# Mutating a nanobody against FlgN

Target, the FlgN protein from Eubacteriales: MGAFPNAVLRIIDLLAEKRDYFALYEQASLEMLSCESDGLEEKLERRAVIIDRIDSLDAQIDEACDNQPLYCRAARAVCGRGELPEEWKPVFDCAMQIRAIAGRLPDIDLQIQMRLEQERDMAMEQIKSNNRGQNAQAAKYYSAMVGGAAPRPGRFGSA

Starting nanobody, numbered sequentially along its chain: QVQLQESGGGLVQPGGSLRLSCAASGSISSLNRMGWYRQAPGKQREQVATILDSGSTLYADSVKGRFTISRDNAKNTVYLQMNSLKPEDTAVYYCNARRRAISSSGPDSWGQGTQVTVSS

All structures and outcomes described here were predicted by computation, and none was tested in an experiment.

## N32L and A101R

The first candidate combined N32L in CDR1 with A101R in CDR3 and was predicted to bind more tightly than the starting design. Both original residues had only grazed the target. L32 now rested against target D13 and A16, while R101 lay along target E17. A long, positive side chain plausibly suited this acidic helix, although the two mutations' effects could not be told apart. The candidate became the current lead.

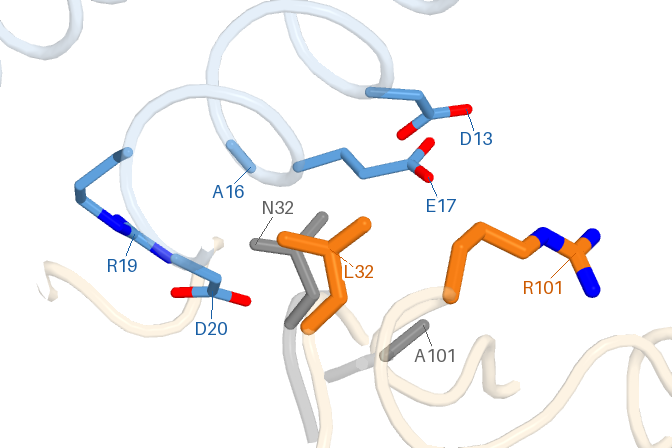
N32L and A101R beside target D13, A16 and E17, with old side chains in gray, new ones in orange and target residues in blue. Throughout, dashed lines are the polar contacts of just the one model drawn; the description keeps to bonds found in a majority of the models.

## L58F and I102F

Together, L58F in CDR2 and I102F in CDR3 were predicted to weaken binding greatly, and both were dropped. F58 kept the leucine's contacts with target V8, L9 and E87 and added P90. F102 met target D20, Y21 and L24, as isoleucine had. The contacts did not explain the loss, though one or both rings may have fitted poorly.

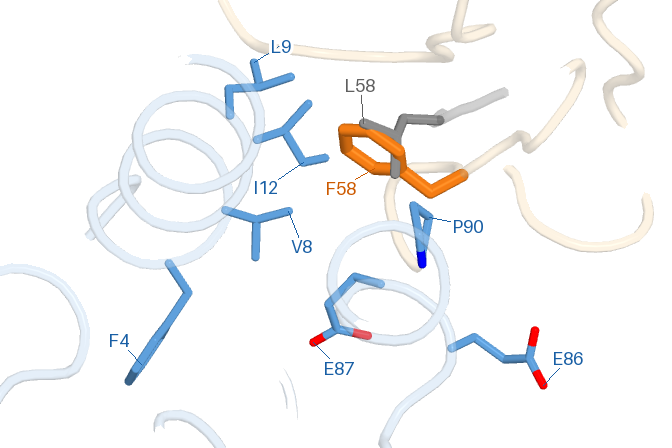
L58F among target V8, L9, E87 and P90.

## S54N

The CDR2 mutation S54N came out ahead in the prediction and joined the current lead. Serine had scarcely reached target Q97, whereas asparagine lay against it and formed a hydrogen bond. The longer side chain probably brought its amide within reach of the glutamine's, a natural pairing because each can donate and accept hydrogen bonds.

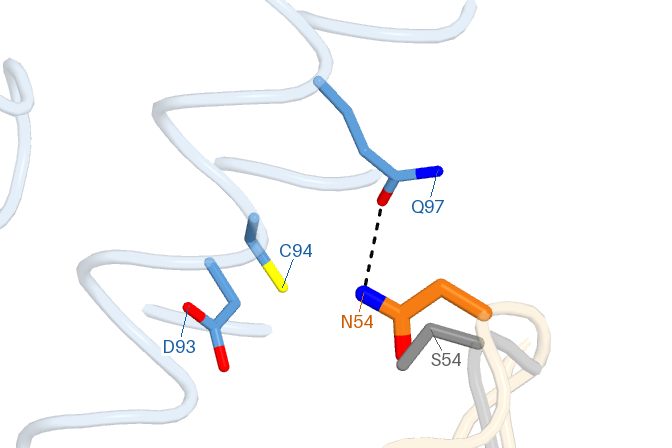
S54N near target D93, C94 and Q97.

## T57S

Predicted binding was essentially unchanged by T57S in CDR2, so threonine stayed. Either residue only brushed target P90, suggesting that threonine's extra methyl group contributed little.

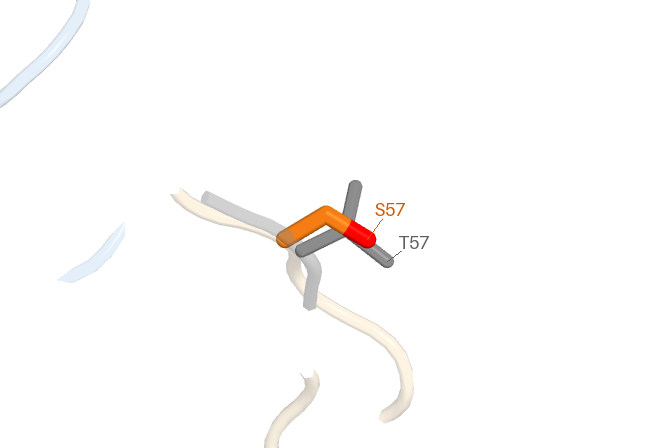
T57S, with no target residue close enough to be drawn.

## R33Y

With R33Y in CDR1, the candidate came out level with the current lead in the prediction and was not kept. R33 had formed a salt bridge with target D13, while tyrosine leaned on target L9 instead. Binder R101 picked up a salt bridge to D13, which may have offset the loss.

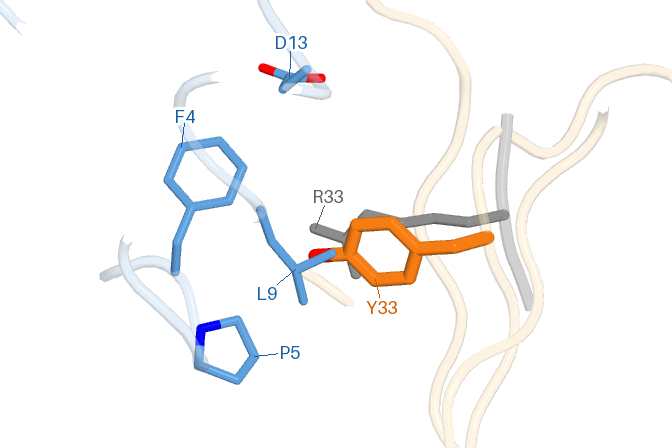
R33Y near target F4, L9 and D13.

## N54V and I102Y

Pairing N54V with I102Y was predicted to diminish binding, and neither was retained. Valine still touched target Q97, but its nonpolar side chain could not keep the hydrogen bond. Y102 lost isoleucine's hold on target D20, Y21 and L24, and binder R101 left target E17. These losses apparently outweighed a new hydrogen bond from binder S56 to target D93.

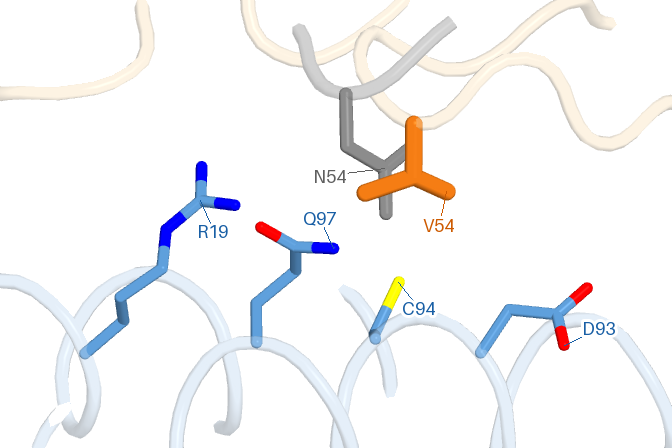
N54V beside target D93, C94 and Q97.

## R33M, L58M, Y59I and I102V

The candidate carrying R33M, L58M, Y59I and I102V came out behind in the prediction and was set aside. M58 spread across target F4, L9, I12 and P90, I59 skimmed target F4, and V102 exchanged target L24 for E17. However, target D13 lost its salt bridges to binder R33 and R98 while gaining one to R101. Poorer charge pairing may have cost more than the broader hydrophobic contact returned.

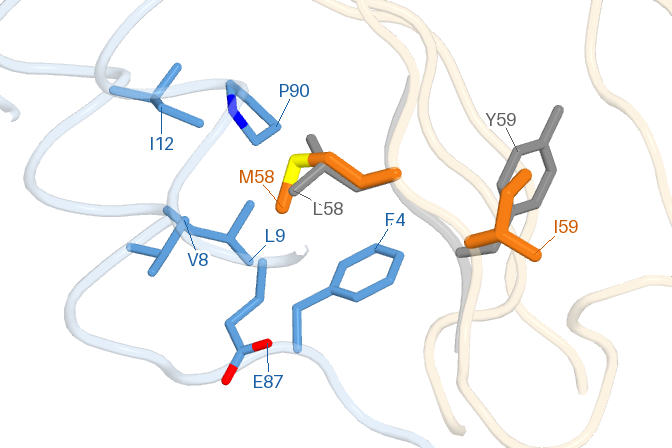
L58M and Y59I near target F4, L9, I12 and P90.

## I102N

On its own, I102N was predicted to weaken binding, so isoleucine remained. It had lain against target D20, Y21 and L24, whereas asparagine found no lasting contact. The tyrosine and leucine of this patch probably offered a poor surface for a polar amide.

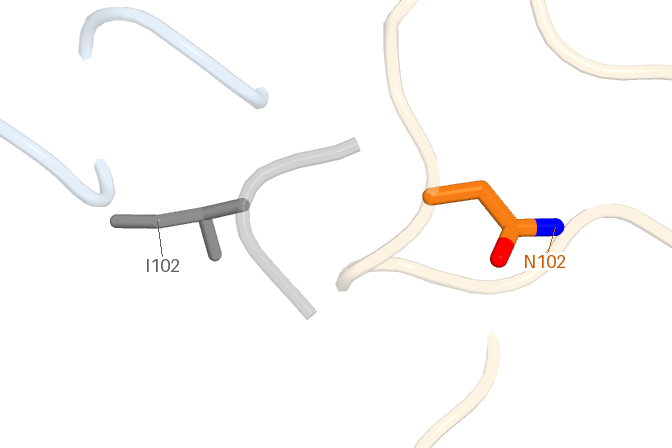
I102N, with the old binder laid onto the new pose and no target residue near enough to draw.

## G106S

The candidate with G106S in CDR3 was predicted to bind more weakly and was discarded. Neither residue held a contact with the target, but binder I102 lost touch with target L24. Glycine permits backbone shapes that other residues resist, so serine may have acted indirectly by altering the loop.

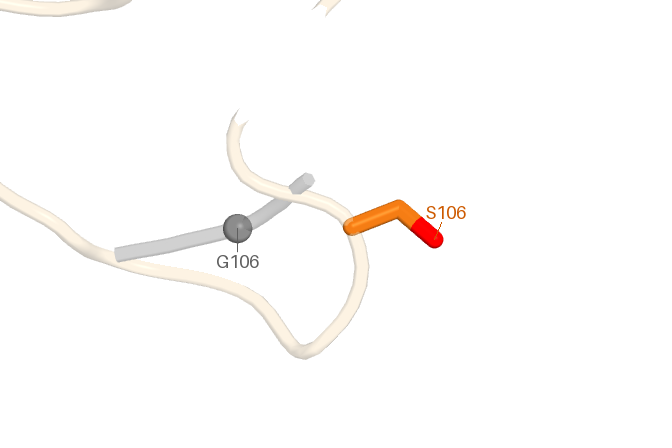
G106S, with the old binder overlaid on the new pose and no target residue within drawing range.

## L32S, L58I, R99P and I102A

As a group, L32S, L58I, R99P and I102A were predicted to boost binding, and this candidate became the current lead. I58 kept target P90 and traded V8 for I12. S32 gave up most of leucine's contact, and A102 kept target D20 and Y21 but lost L24.

In CDR3, P99 stayed clear of the target, as arginine had, while its neighbor R98 settled against target D13. Proline may have steadied the loop, or isoleucine may have fitted its patch better, but their contributions could not be separated.

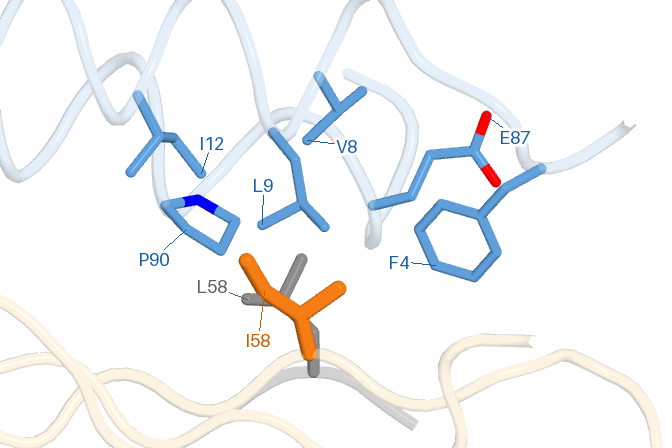
L58I among target V8, I12 and P90.

## P107A

P107A in CDR3 made no appreciable difference to predicted binding and was not adopted. Neither residue engaged the target, and proline's rigidity seemed dispensable here.

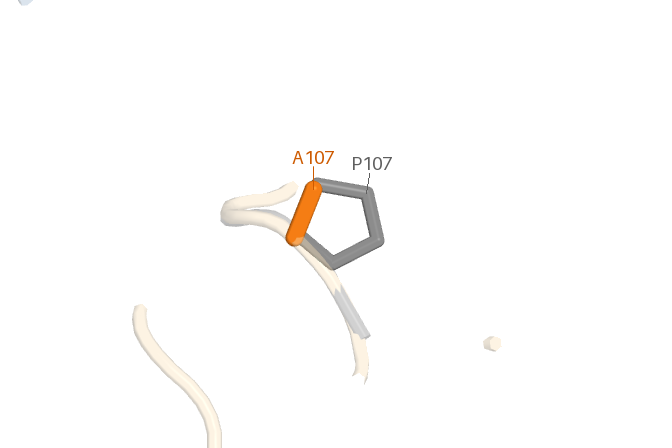
P107A, with no target residue close enough to show.

## R33E, D53Q, N54I and R100H

Combining R33E, D53Q, N54I and R100H put the candidate far behind in the prediction, and the current lead stood. In the lead, binder R33, D53 and R100 formed salt bridges with target D13, R19 and D20, respectively, and N54 hydrogen-bonded to target Q97. The candidate could not be placed reliably, so its contacts were unknown. Removing so many polar pairings, with a charge reversal near D13, was a likely cause.

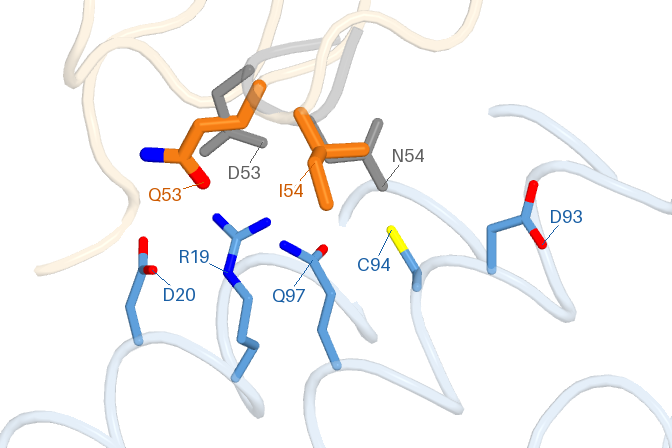
N54I and D53Q laid onto the earlier design's pose, near target R19, D20 and Q97.

## S103I and D108E

The CDR3 mutations S103I and D108E left predicted binding about where it was and were not carried forward. Position 103 made no lasting contact as either serine or isoleucine. The longer E108 brought its negative charge near target D13, while binder D53 no longer sat close to target D20. One repulsion may simply have replaced another.

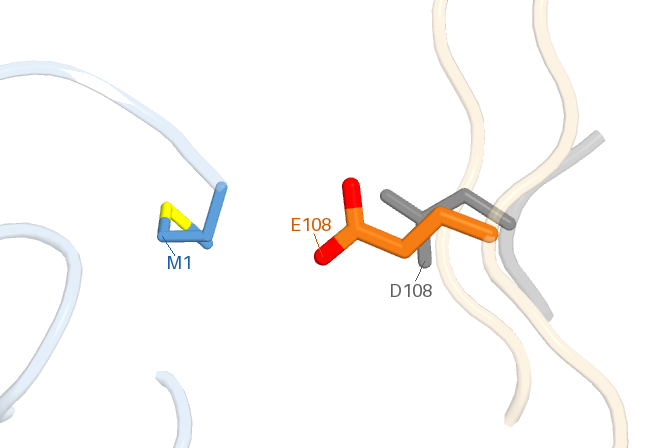
D108E near target M1.

## N54D and R101A

N54D with R101A was predicted to diminish binding sharply, and the pair was dropped. D54 kept a hydrogen bond to target Q97 but no longer nestled against it. A101 barely reached target E17, and binder A102 lost its contact with target D20. Both mutations made the binder more negative, which probably suited this acidic surface poorly.

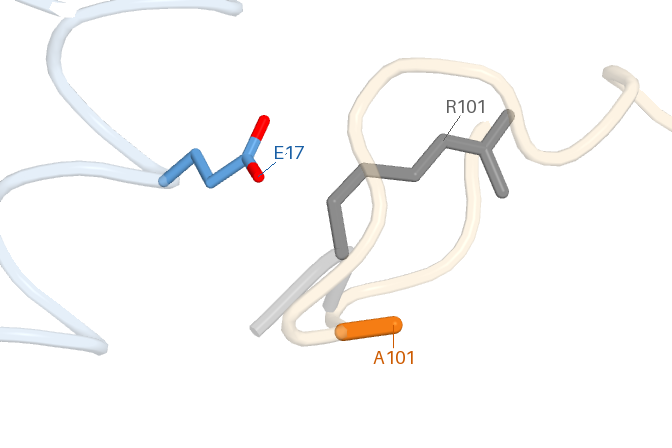
R101A beside target E17.

## S32L, N54D, I58L and R101A

The candidate bearing S32L, N54D, I58L and R101A was predicted to bind much more weakly and was set aside. In the current lead, N54 met target Q97, I58 rested on target I12 and P90, and R101 lay along target E17. No dependable arrangement emerged for the candidate, so its contacts could not be compared. Both leucines had been present in earlier leads, which pointed toward N54D and R101A again without isolating either.

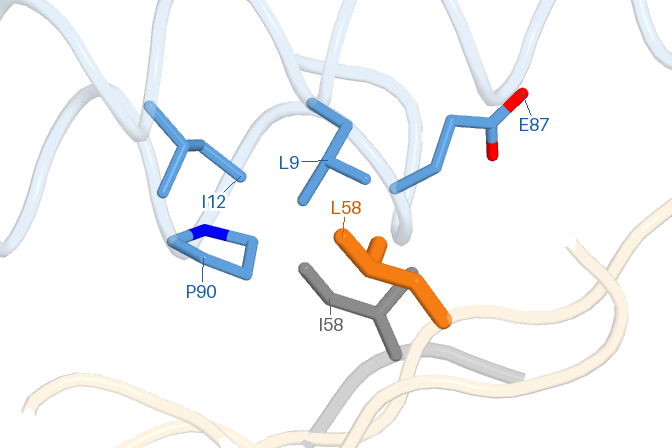
I58L near target L9, I12, E87 and P90.

## R33Y revisited

Made in the current lead, R33Y was predicted to weaken binding severely, and arginine stayed. The salt bridge to target D13 disappeared, tyrosine settled on target F4, and the binder shifted on the target. When the same mutation had been neutral, binder R101 had formed a replacement bridge to D13, but none appeared here. The cost of losing R33 therefore seemed to depend on whether the surrounding sequence could compensate.

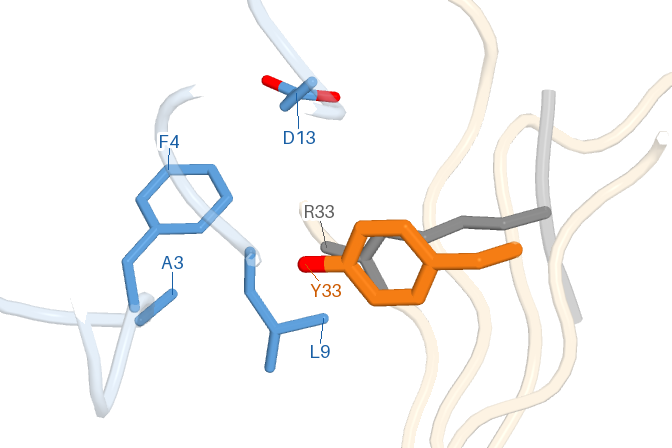
R33Y near target A3, F4, L9 and D13.

## L31F

L31F in CDR1 came out roughly even in the prediction and was not kept. Neither leucine nor phenylalanine held a contact with the target, so the larger ring apparently had nothing to act on.

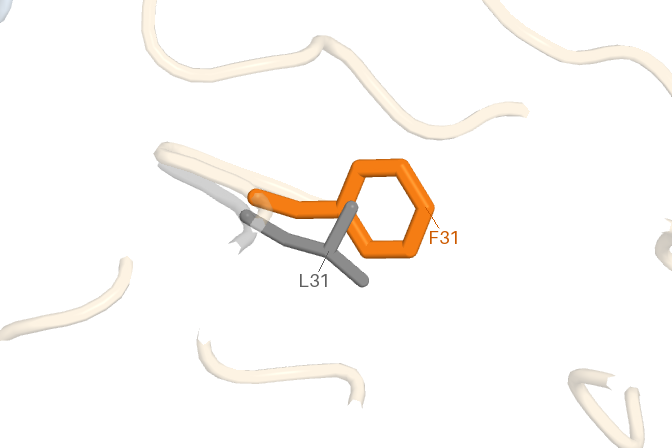
L31F, with no target residue near enough to show.

## R100K

With R100K in CDR3, predicted binding hardly moved, and arginine was retained. R100 had formed a salt bridge with target D20 but also sat near the positive target R19. Lysine only grazed D20 and avoided R19, so the lost attraction and the relieved repulsion may have balanced.

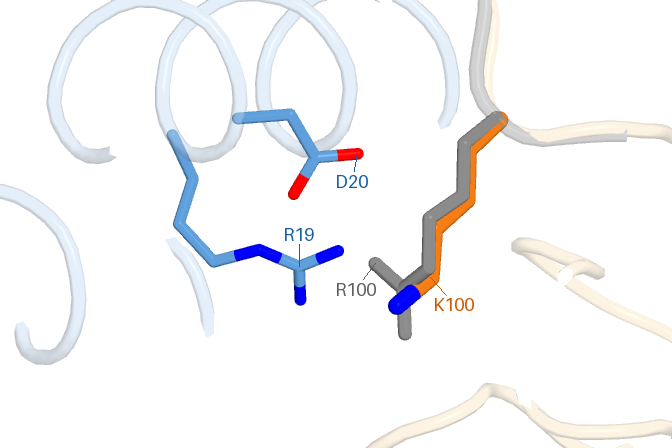
R100K beside target R19 and D20.

## The final design

The best design overall was the candidate that introduced L32S, L58I, R99P and I102A. It differed from the start by N32S, S54N, L58I, R99P, A101R and I102A, was predicted to bind far more tightly, and had a confidently modelled interface.

Final nanobody: QVQLQESGGGLVQPGGSLRLSCAASGSISSLSRMGWYRQAPGKQREQVATILDNGSTIYADSVKGRFTISRDNAKNTVYLQMNSLKPEDTAVYYCNARPRRASSSGPDSWGQGTQVTVSS

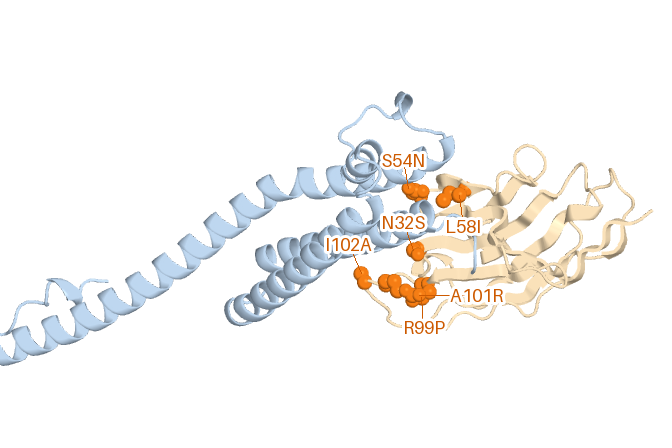
The whole final complex, with the target in pale blue, the binder in pale orange and the side chains that differ from the start as orange spheres.

## What FlgN wanted from a binder

The predictions favored positive side chains along the target's acidic helix: binder R33 and R98 paired with target D13, and R101 lay against target E17. Binder D53 and R100 bridged to target R19 and D20, although lysine served about as well at position 100. At position 54, they favored a neutral amide able to hydrogen-bond to target Q97.

Elsewhere, they favored small or medium aliphatic side chains, with binder L52 and I58 on target I12, I58 also on target P90, and alanine or isoleucine at position 102 against target D20 and Y21. Framework R45 and Q47 added contacts with target M1 and F4.

The predictions argued against asparagine at 102, serine in place of G106, and removing R33 without a replacement partner for target D13. Aromatic rings at 58 and 102, and a shift toward negative charge at 33, 54 and 101, also looked best avoided, though that evidence came only from combined mutations.